Candidate mutations in a nanobody against bacterial glycerate dehydrogenase

Glycerate dehydrogenase, an enzyme that interconverts hydroxypyruvate and glycerate, presented the binder studied here with a mixed surface. Much of the site was greasy, built from leucine, valine and proline side chains, and such a surface rewards close-fitting nonpolar groups. Running through it, however, were loops and a strand whose backbone polar groups were exposed and needed hydrogen-bonding partners. A binder therefore had to cover the greasy patches without leaving polar groups, its own or the target's, buried and unpaired. The starting binder was a nanobody, a single antibody domain. Both chains are numbered sequentially from the first residue shown.

Target sequence: MVSFEELLASSDIISIHSPLNDKTKNLITMREMKLMKSSAVIVNLGSGGIVNERDLATAVDEGIIAGAAVVVFEKEPLPSDHPYLVMNYPERILLTPHVGWASIQARSRLAGMIVENIKSIL

Starting nanobody sequence: QVQLVESGGGLVQAGGSLRLSCAASGFTFGIVRMAWYRQAPGKEREWVAAIITGSGTTRYADSVKGRFTISRDNAKNTVYLQMNSLKPEDTAVYYCNVMRLDPDYPSGFYWGQGTQVTVSA

Modelled complex:
């Protein structure tokens, strides 16, 4: 078992599958992202709120991490002033809003394929 | 699919002005952001300006604030970049970009072919 900080620092991809609760809310913030490799990506398949959305947008814009794929959001539809929409470089975050066709299994497969493609380019 | 047609580039002397335009056509549902990027020779592409389609909020890179203005004609899905007080360092290929987001698709990013802007001293 590695510590959470060791996991953050050594991973190329961090994939989140956990439900939202008091222990997982804001589990990944700017503090955690700064521990990650600048080439790393985050994939949030769990729930909106586990990764701080404003911090994720800022971290990706500033190159603290390389990118993200996000299939869950705190609120849908995204408000027009949402941090992901007002980013300088929103193309670095793949957004897949919740849709009825996407089972949990299908969303996991889609997010994994997209991360593999992003990493193959890096 | 979204298709982008850019126009308005050219050669201009320092201190001059140009107006770029970019018309989006095709599947234009769910366009949430329109933007301009630029790439100078030997440099990475950089973001220049963006407009959020819903709110009309505009944002600018520090290097162009006060000189460039992004605007949009909602009826035509056309974005403009008014470039004033041009400097030689503004010389680049300028790319139109749109961000599409809707419930049936992952976010999409669409790029024009680019239009050359050359600012002579």
């Amino acid at each position: 078992m590695v510590s959470f900080e060791e996991l953050l620092a050594s991973s190329d991809i961090i994939s989140i599958h956990s439900p939202l609760n008091d222990k997982t809310k804001n589990l990944i913030t700017m503090r955690e992202m700064k521990l990650m490799k600048s080439s790393a990506v985050i994939v949030n398949l769990g729930s909106g709120g586990i990764v701080n959305e404003r911090d994720l947008a800022t971290a990706v814009d500033e190159g603290i991490i390389a990118g993200a794929a996000v299939v869950v959001f705190e609120k849908e539809p995204l408000p027009s002033d949402h941090p992901y929409l007002v980013m300088n470089y929103p193309e670095r975050i793949l957004l897949t809003p919740h849709v009825g066709w996407a089972s949990i299994q299908a969303r996991s497969r889609l997010a994994g394929m997209i991360v593999e493609n992003i990493k193959s380019i890096l | 699919q979204v298709q982008l047609v850019e126009s308005g580039g050219g050669l201009v002397q320092a201190g001059g002005s140009l107006r770029l335009s970019c018309a989006a056509s095709g599947f234009t549902f769910g366009i949430v952001r329109m933007a301009w990027y630029r790439q100078a020779p030997g440099k990475e592409r950089e973001w220049v300006a963006a407009i959020i389609t819903g709110s009309g909020t505009t944002r600018y890179a520090d290097s162009v604030k006060g000189r460039f203005t992004i605007s949009r004609d909602n009826a035509k899905n056309t974005v403009y970049l008014q470039m004033n007080s041009l400097k030689p360092e503004d010389t680049a290929v300028y790319y139109c970009n749109v961000m599409r987001l809707d419930p049936d698709y992952p976010s999409g990013f669409y790029w024009g072919q680019g239009t050359q802007v050359t600012v002579s001293a």

All structures described below were predicted, not measured. Whether a mutation helped or hurt binding is likewise a computed judgement, drawn from a structure prediction model's rating of the interface, and no binding was tested.

In the starting model, the binder's third loop (CDR3) lay along the target's strand residues Leu94 and Leu95 and the neighbouring Thr96 and Pro97, while its Phe109 covered Pro90 and Glu91 on a helix. From the first loop (CDR1), Arg33 hydrogen-bonded to the backbone of the target's Met87 and Asn88, and from the second (CDR2), Arg59 reached Val86 and Asn88. Two framework residues, Tyr37 and Trp47, met the stretch from Asn88 to Glu91. Each candidate was built on the best design so far, called the template.

The first candidate carried Ser107 to Asn, in CDR3. Ser107 packed against the target's Leu95 and hydrogen-bonded to that residue's backbone through both its side chain and its own backbone. On the matter of Ser107 to Asn, binding was predicted to suffer. The model did not place Asn107 with any confidence, so its contacts could not be read. The larger amide side chain may have fitted poorly where a small hydroxyl had sat. The template was unchanged.

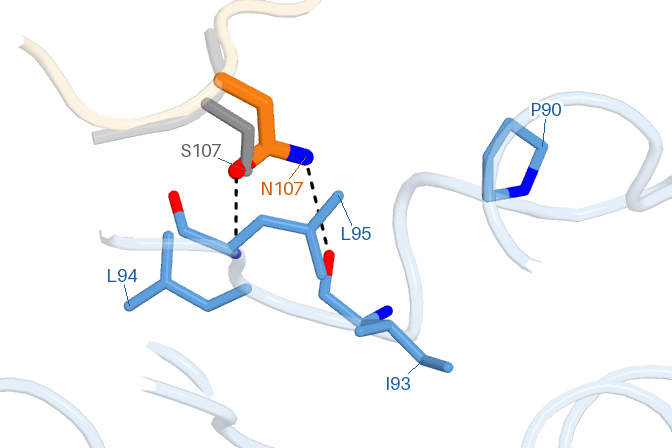
Close-up of Ser107 to Asn, with the old side chain in gray, the new one in orange and the target's Pro90, Ile93, Leu94 and Leu95 in blue. The close-ups each come from a single predicted structure, whose polar contacts are dashed; only those that persist from model to model count as bonds in the text.

Next came Phe109 to Asp, near the end of CDR3, where the phenylalanine ring rested on the target's Pro90 and Glu91. Phe109 to Asp — predicted call: much worse. The aspartate had no reliable position in the model. A likely reason is charge, since the mutation replaced a greasy ring with a negative group beside the target's own negative Glu91. The template stayed as it was.

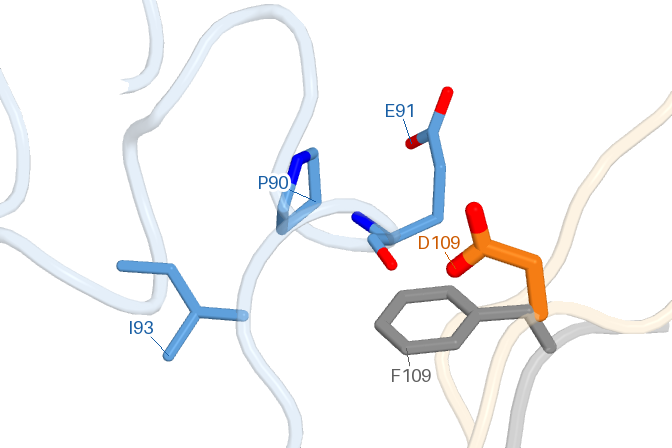
Close-up of Phe109 to Asp, laid onto the earlier design's pose, with the target's Pro90, Glu91 and Ile93.

The third candidate combined Thr53 to Ile in CDR2 with Pro106 to Ile and Ser107 to Asn in CDR3. Thr53 had no steady contact with the target, Pro106 packed on Leu94 and Thr96, and Ser107 held Leu95 as before. Under these three mutations, the interface with the target was predicted to become stronger. Asn107 was now placed clearly, its side chain hydrogen-bonding to the backbone of Ile93 and Leu95, and Ile106 lay against Pro97. Nearby, the binder's Tyr105 gained packing on Phe73 and Glu76, and Leu101 moved from Leu95 to Leu85. Since Asn107 alone had been predicted to hurt, the gain probably depended on its company, but the shares of Ile53 and Ile106 could not be separated. All three mutations were carried forward in a new template.

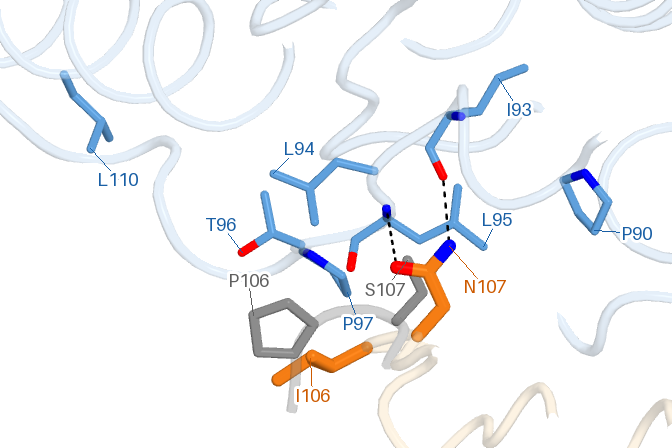
Close-up of Pro106 to Ile and Ser107 to Asn, with target residues including Ile93, Leu94, Leu95, Thr96 and Pro97.

Leu101 to Tyr followed. In the new template, this CDR3 leucine packed on the target's Leu85. With Leu101 to Tyr, the overall complex seemed more loosely bound, by the model's estimate. Tyr101 in fact touched more of the target, meeting Leu78, Leu85 and Leu95, but the binder's Tyr105 lost its packing on Phe73 and Glu76 and its hydrogen bond to the backbone of Leu78. The bulkier ring probably gained its contacts at a neighbour's expense. The leucine was kept.

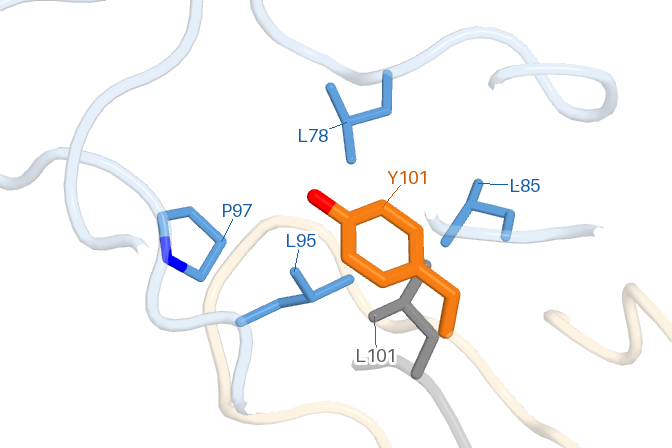
Close-up of Leu101 to Tyr, with the target's Leu78, Leu85, Leu95 and Pro97.

The next candidate returned to position 109 with Phe109 to Asn, again replacing the ring that covered Pro90 and Glu91. On the matter of Phe109 to Asn, binding was predicted to suffer badly. The asparagine could not be placed with confidence. It is uncharged, so charge alone cannot account for losses at this position; the exchange of a nonpolar ring for a small polar group is the likelier common cause. The template was retained.

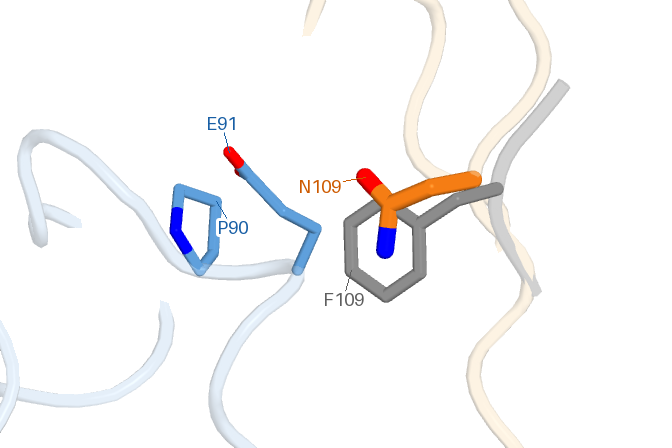
Close-up of Phe109 to Asn, with the target's Pro90 and Glu91.

Three mutations were then combined: Arg59 to Gln, Tyr105 to Ala and Phe109 to Asp. Arg59 hydrogen-bonded to Asn88 and to the backbone of Val86; Tyr105 packed on Phe73, Glu76, Pro77 and Leu78 and hydrogen-bonded to the backbone of Leu78; Phe109 covered Pro90 and Glu91. Arg59 to Gln, Tyr105 to Ala and Phe109 to Asp — predicted call: much worse. None of the new side chains had a trustworthy position. Phe109 to Asp had already been predicted to do great harm by itself, so this result said little about the other two. Nothing was carried forward.

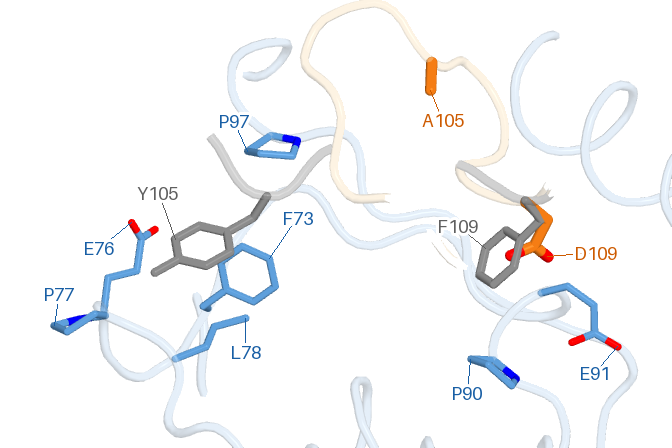
Close-up of Tyr105 to Ala and Phe109 to Asp, laid onto the earlier design's pose, with target residues including Phe73, Leu78, Pro90 and Glu91.

Phe109 to Tyr was a subtler change, keeping the aromatic ring over Pro90 and Glu91 and adding a hydroxyl. Under Phe109 to Tyr, the interface with the target was predicted to become much weaker. The model again gave no dependable placement. The added polar group may have been poorly accommodated, which would suggest that an aromatic ring was not sufficient here. Phe109 remained in the template.

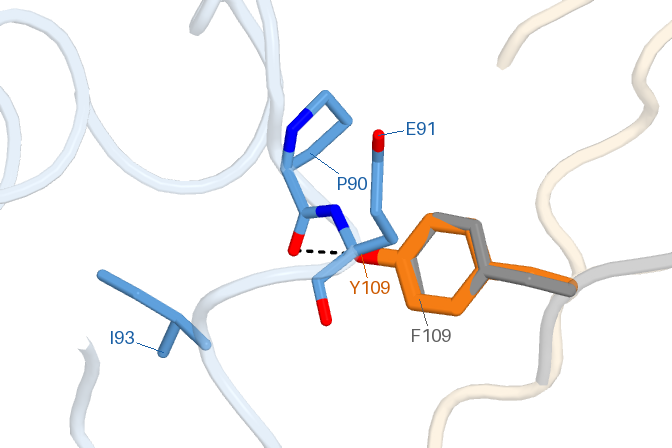
Close-up of Phe109 to Tyr, with the target's Pro90, Glu91 and Ile93.

Tyr105 to Pro addressed the CDR3 tyrosine that packed on Phe73, Glu76, Pro77 and Leu78 and hydrogen-bonded to the backbone of Leu78. With Tyr105 to Pro, the overall complex seemed far more loosely bound, according to the prediction. Pro105 made no steady contact with the target, and its neighbours shifted: Leu101 left Leu85 for Pro97, and Ile106 left Pro97 for Thr96. The small, rigid proline probably could not fill the tyrosine's place. The tyrosine was kept.

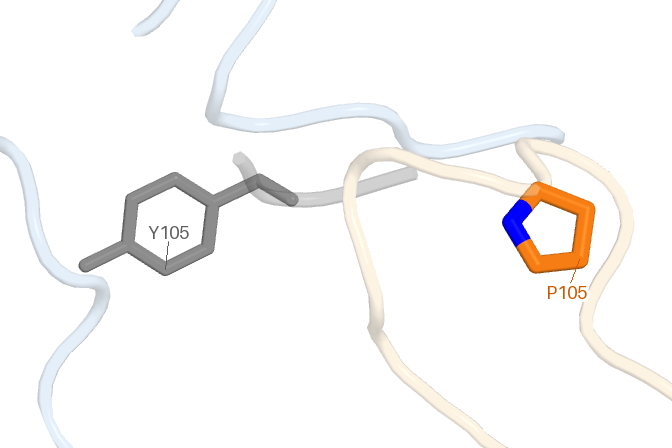
Close-up of Tyr105 to Pro, with the old binder laid onto the new pose.

At position 107, Asn107 to Glu was examined next. The asparagine packed on Leu95, and its side chain hydrogen-bonded to the backbone of Ile93 and Leu95, with a further backbone-to-backbone bond to Leu95. On the matter of Asn107 to Glu, binding was expected to suffer. Glu107 packed on Leu94 and Leu95 and still reached the backbone of Leu95, but the side-chain bond to Ile93 and the backbone pairing were gone, as was Leu101's contact with Leu85. A negative charge was probably less welcome than a neutral amide on this largely greasy strand. Asn107 stayed.

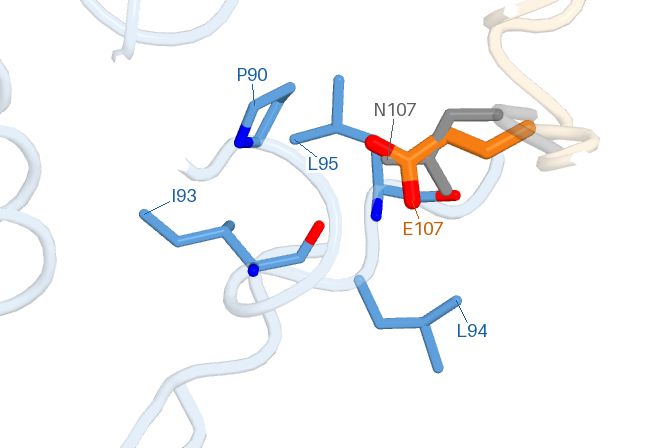
Close-up of Asn107 to Glu, with the target's Pro90, Ile93, Leu94 and Leu95.

The following candidate changed Gly108 to His. Gly108 sat between two contacting residues of CDR3 but had no steady contact of its own. Gly108 to His — predicted call: better. His108 did not touch the target steadily either, so the contacts do not explain the gain. The histidine was carried into the new template.

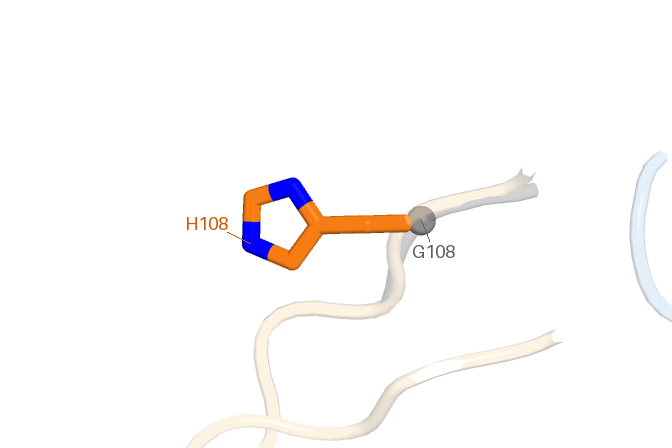
Close-up of Gly108 to His in the binder's CDR3.

Gly30 to Pro, Met99 to Asn and Asn107 to Ile were then introduced together. Gly30, in CDR1, had no steady contact; Met99 packed on Pro90; Asn107 held Ile93 and Leu95 as described. Under this trio, the interface with the target was predicted to become weaker. The binder shifted on its target. Asn99 hydrogen-bonded to the backbone of Leu85, Ile107 packed on Leu85 instead of the strand, and Arg33 exchanged its contacts with Pro90 and the backbone of Asn88 for others at Val86 and Asn88. Isoleucine's side chain cannot form hydrogen bonds, which may have contributed, though the three effects could not be separated. The template was unchanged.

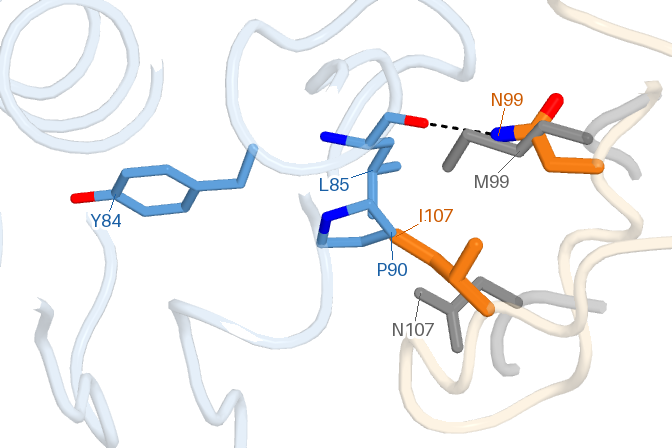
Close-up of Met99 to Asn and Asn107 to Ile, with the old binder laid onto the new pose and the target's Tyr84, Leu85 and Pro90.

Another triple candidate carried Ile52 to Val, Asp104 to Asn and Asn107 to Tyr. Ile52 made only marginal contact with Leu85, and Asp104 only marginal contact with Pro97 and His98, whereas Asn107 was firmly engaged with the strand. With these mutations, the overall complex seemed far more loosely bound in the model. No new side chain was placed reliably. Asn107 had the most contacts to lose, and tyrosine is much bulkier, but the blame could not be assigned. None of the three was kept.

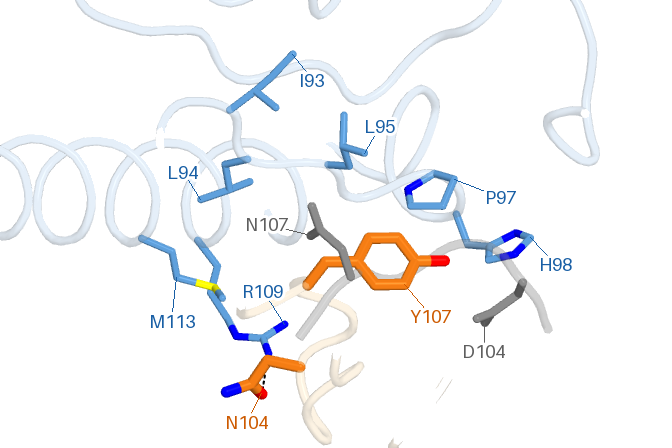
Close-up of Asp104 to Asn and Asn107 to Tyr, with target residues including Ile93, Leu95, Pro97, His98 and Arg109.

Phe109 to Ile replaced the ring over Pro90 and Glu91 with a nonpolar side chain lacking aromaticity. On the matter of Phe109 to Ile, binding was predicted to suffer. Ile109 still packed on both target residues, while Arg33 gained a hydrogen bond to the backbone of Met87 and Ile52 gained packing on Val86. The loss despite these contacts suggests that the smaller, non-aromatic side chain covered the site less well. The predicted harm was nonetheless less severe than with Asp, Asn or Tyr. Phe109 was retained.

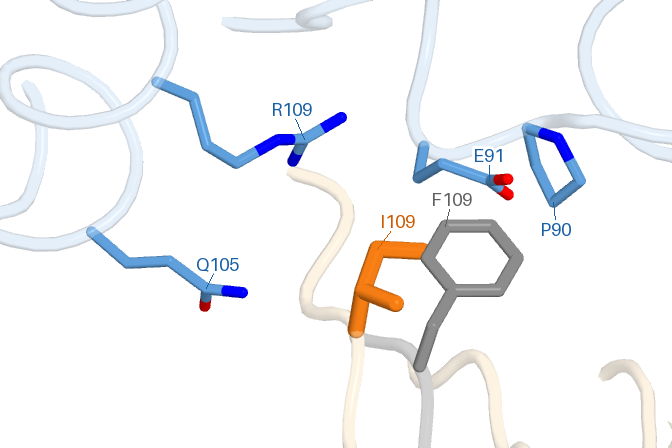
Close-up of Phe109 to Ile, with the target's Pro90, Glu91, Gln105 and Arg109.

Thr57 to Ser, Asp102 to Thr and Asn107 to Ile formed the next combination. Thr57 and Asp102 had no steady contact with the target, whereas Asn107 bonded to the strand backbone. Thr57 to Ser, Asp102 to Thr and Asn107 to Ile — predicted call: much worse. The new side chains had no settled positions. Losing the amide's hydrogen bonds is a plausible contributor, but isoleucine was again not tested alone. The template stood.

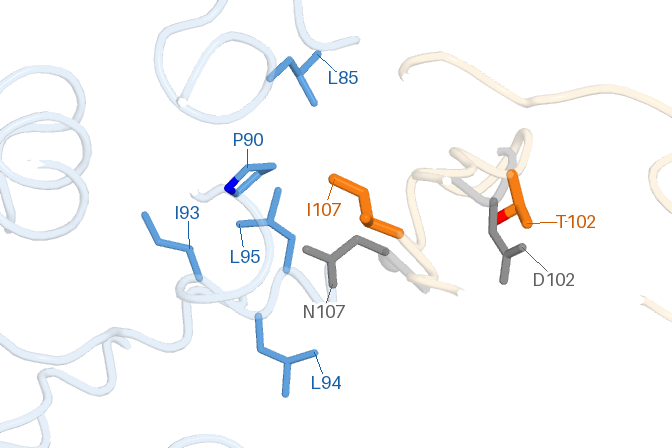
Close-up of Asp102 to Thr and Asn107 to Ile, with the target's Leu85, Pro90, Ile93, Leu94 and Leu95.

Leu101 to Trp placed a still larger ring where leucine packed on Leu85. Under Leu101 to Trp, the interface with the target was predicted to become much weaker. Trp101 packed on Pro97 instead, and Tyr105 lost Phe73, Pro77 and its bond to the backbone of Leu78. As with tyrosine at this position, excess size probably disturbed the neighbouring contacts. The leucine remained.

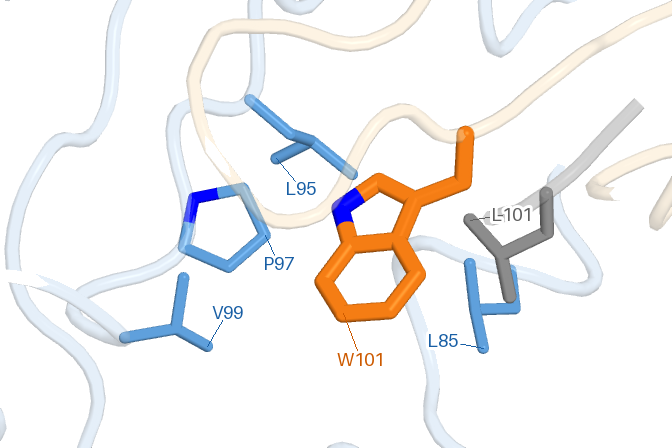
Close-up of Leu101 to Trp, with the target's Leu85, Leu95, Pro97 and Val99.

Tyr105 to Ile removed the ring and hydroxyl that had served Phe73, Glu76, Pro77 and Leu78. With Tyr105 to Ile, the overall complex seemed just as tightly bound, by prediction. Ile105 kept its packing on Phe73, Glu76 and Leu78 but lost Pro77 and the hydrogen bond to the backbone of Leu78. Nonpolar bulk apparently compensated for the missing bond. With no predicted gain, the template kept its tyrosine.

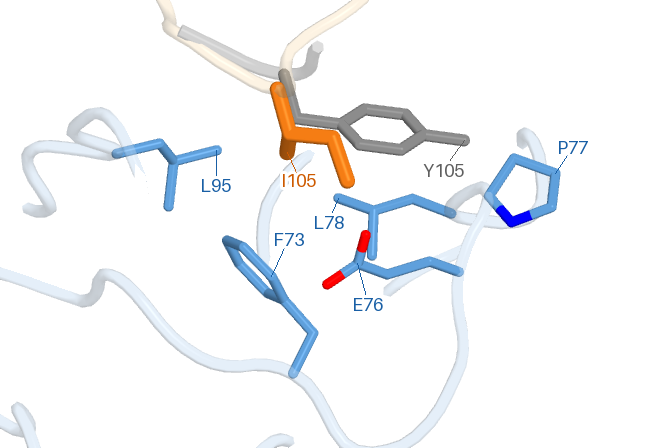
Close-up of Tyr105 to Ile, with the target's Phe73, Glu76, Pro77, Leu78 and Leu95.

Val32 to Phe concerned a CDR1 residue with no steady contact. On the matter of Val32 to Phe, binding was predicted to improve. Phe32 packed on Leu85, and Asn107 gained hydrogen bonds to the target's Arg109 from both its side chain and its backbone. The larger nonpolar ring probably reached a greasy patch that valine had left uncovered. Phe32 entered the template.

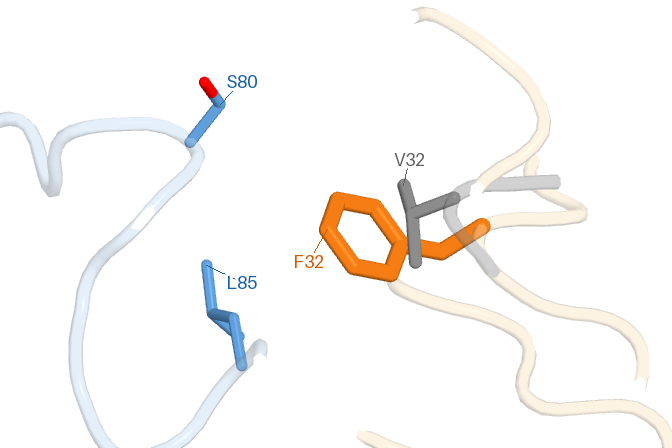
Close-up of Val32 to Phe, with the target's Ser80 and Leu85.

Phe29 to Ser altered another CDR1 residue without steady contact. Phe29 to Ser — predicted call: no difference. Ser29 did not touch the target steadily either, which is consistent with the neutral result. The phenylalanine was kept.

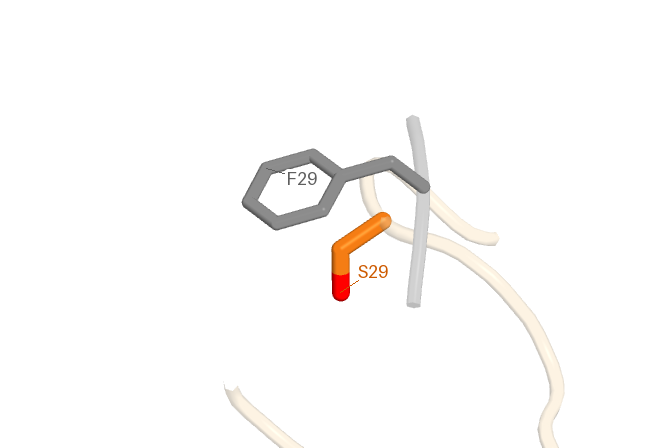
Close-up of Phe29 to Ser in the binder's CDR1.

The best design overall was therefore the template containing Val32 to Phe, Thr53 to Ile, Pro106 to Ile, Ser107 to Asn and Gly108 to His. It was predicted to bind far better than the starting nanobody, with an interface modelled confidently.

Final nanobody sequence: QVQLVESGGGLVQAGGSLRLSCAASGFTFGIFRMAWYRQAPGKEREWVAAIIIGSGTTRYADSVKGRFTISRDNAKNTVYLQMNSLKPEDTAVYYCNVMRLDPDYINHFYWGQGTQVTVSA

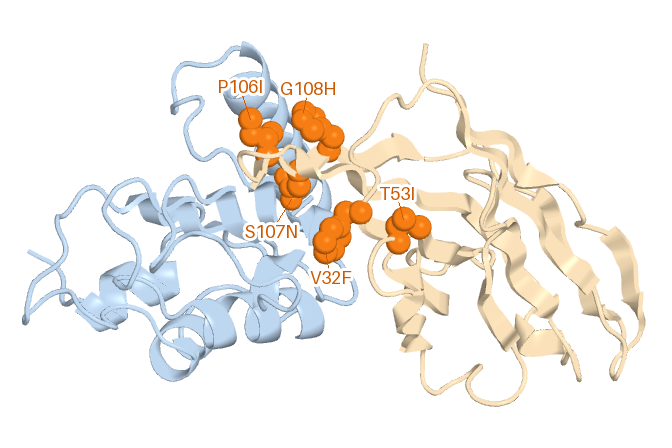
The whole final complex, with the target in pale blue, the binder in pale orange and the side chains that differ from the start as orange spheres.

Taken together, the predictions favored a binder that matched each part of this target with a particular kind of side chain. Over Pro90 and Glu91, position 109 called for phenylalanine: isoleucine was predicted to be worse, and tyrosine, asparagine and aspartate much worse, so polar additions are best avoided there even on an aromatic ring. Beside Phe73 and Leu78, position 105 needed nonpolar bulk, which tyrosine and isoleucine supplied about equally and proline did not. Against Leu85, leucine at position 101 was favored over the larger tyrosine and tryptophan, both of which cost Tyr105 some of its contacts, while phenylalanine at position 32 added useful cover.

Along the strand at Ile93 and Leu95, position 107 favored a neutral side chain able to hydrogen-bond to the backbone. Asparagine suited it only in the company of the changes at 53 and 106, and glutamate was predicted to be worse. Isoleucine and tyrosine appeared only in losing combinations, so the case against them is weaker. Isoleucine at 53 and 106 likewise remains unproven individually, and the benefit of histidine at 108 has no explanation in the contacts. Arg33, Tyr37 and Trp47 were never varied, and Arg59 was changed only alongside other mutations, but their modelled contacts around Val86 to Glu91 are reason to preserve them. For further designs, the predictions favor nonpolar side chains of fitting size on the greasy patches, neutral hydrogen-bonding groups along the strand, and caution with any enlargement that might displace a neighbour.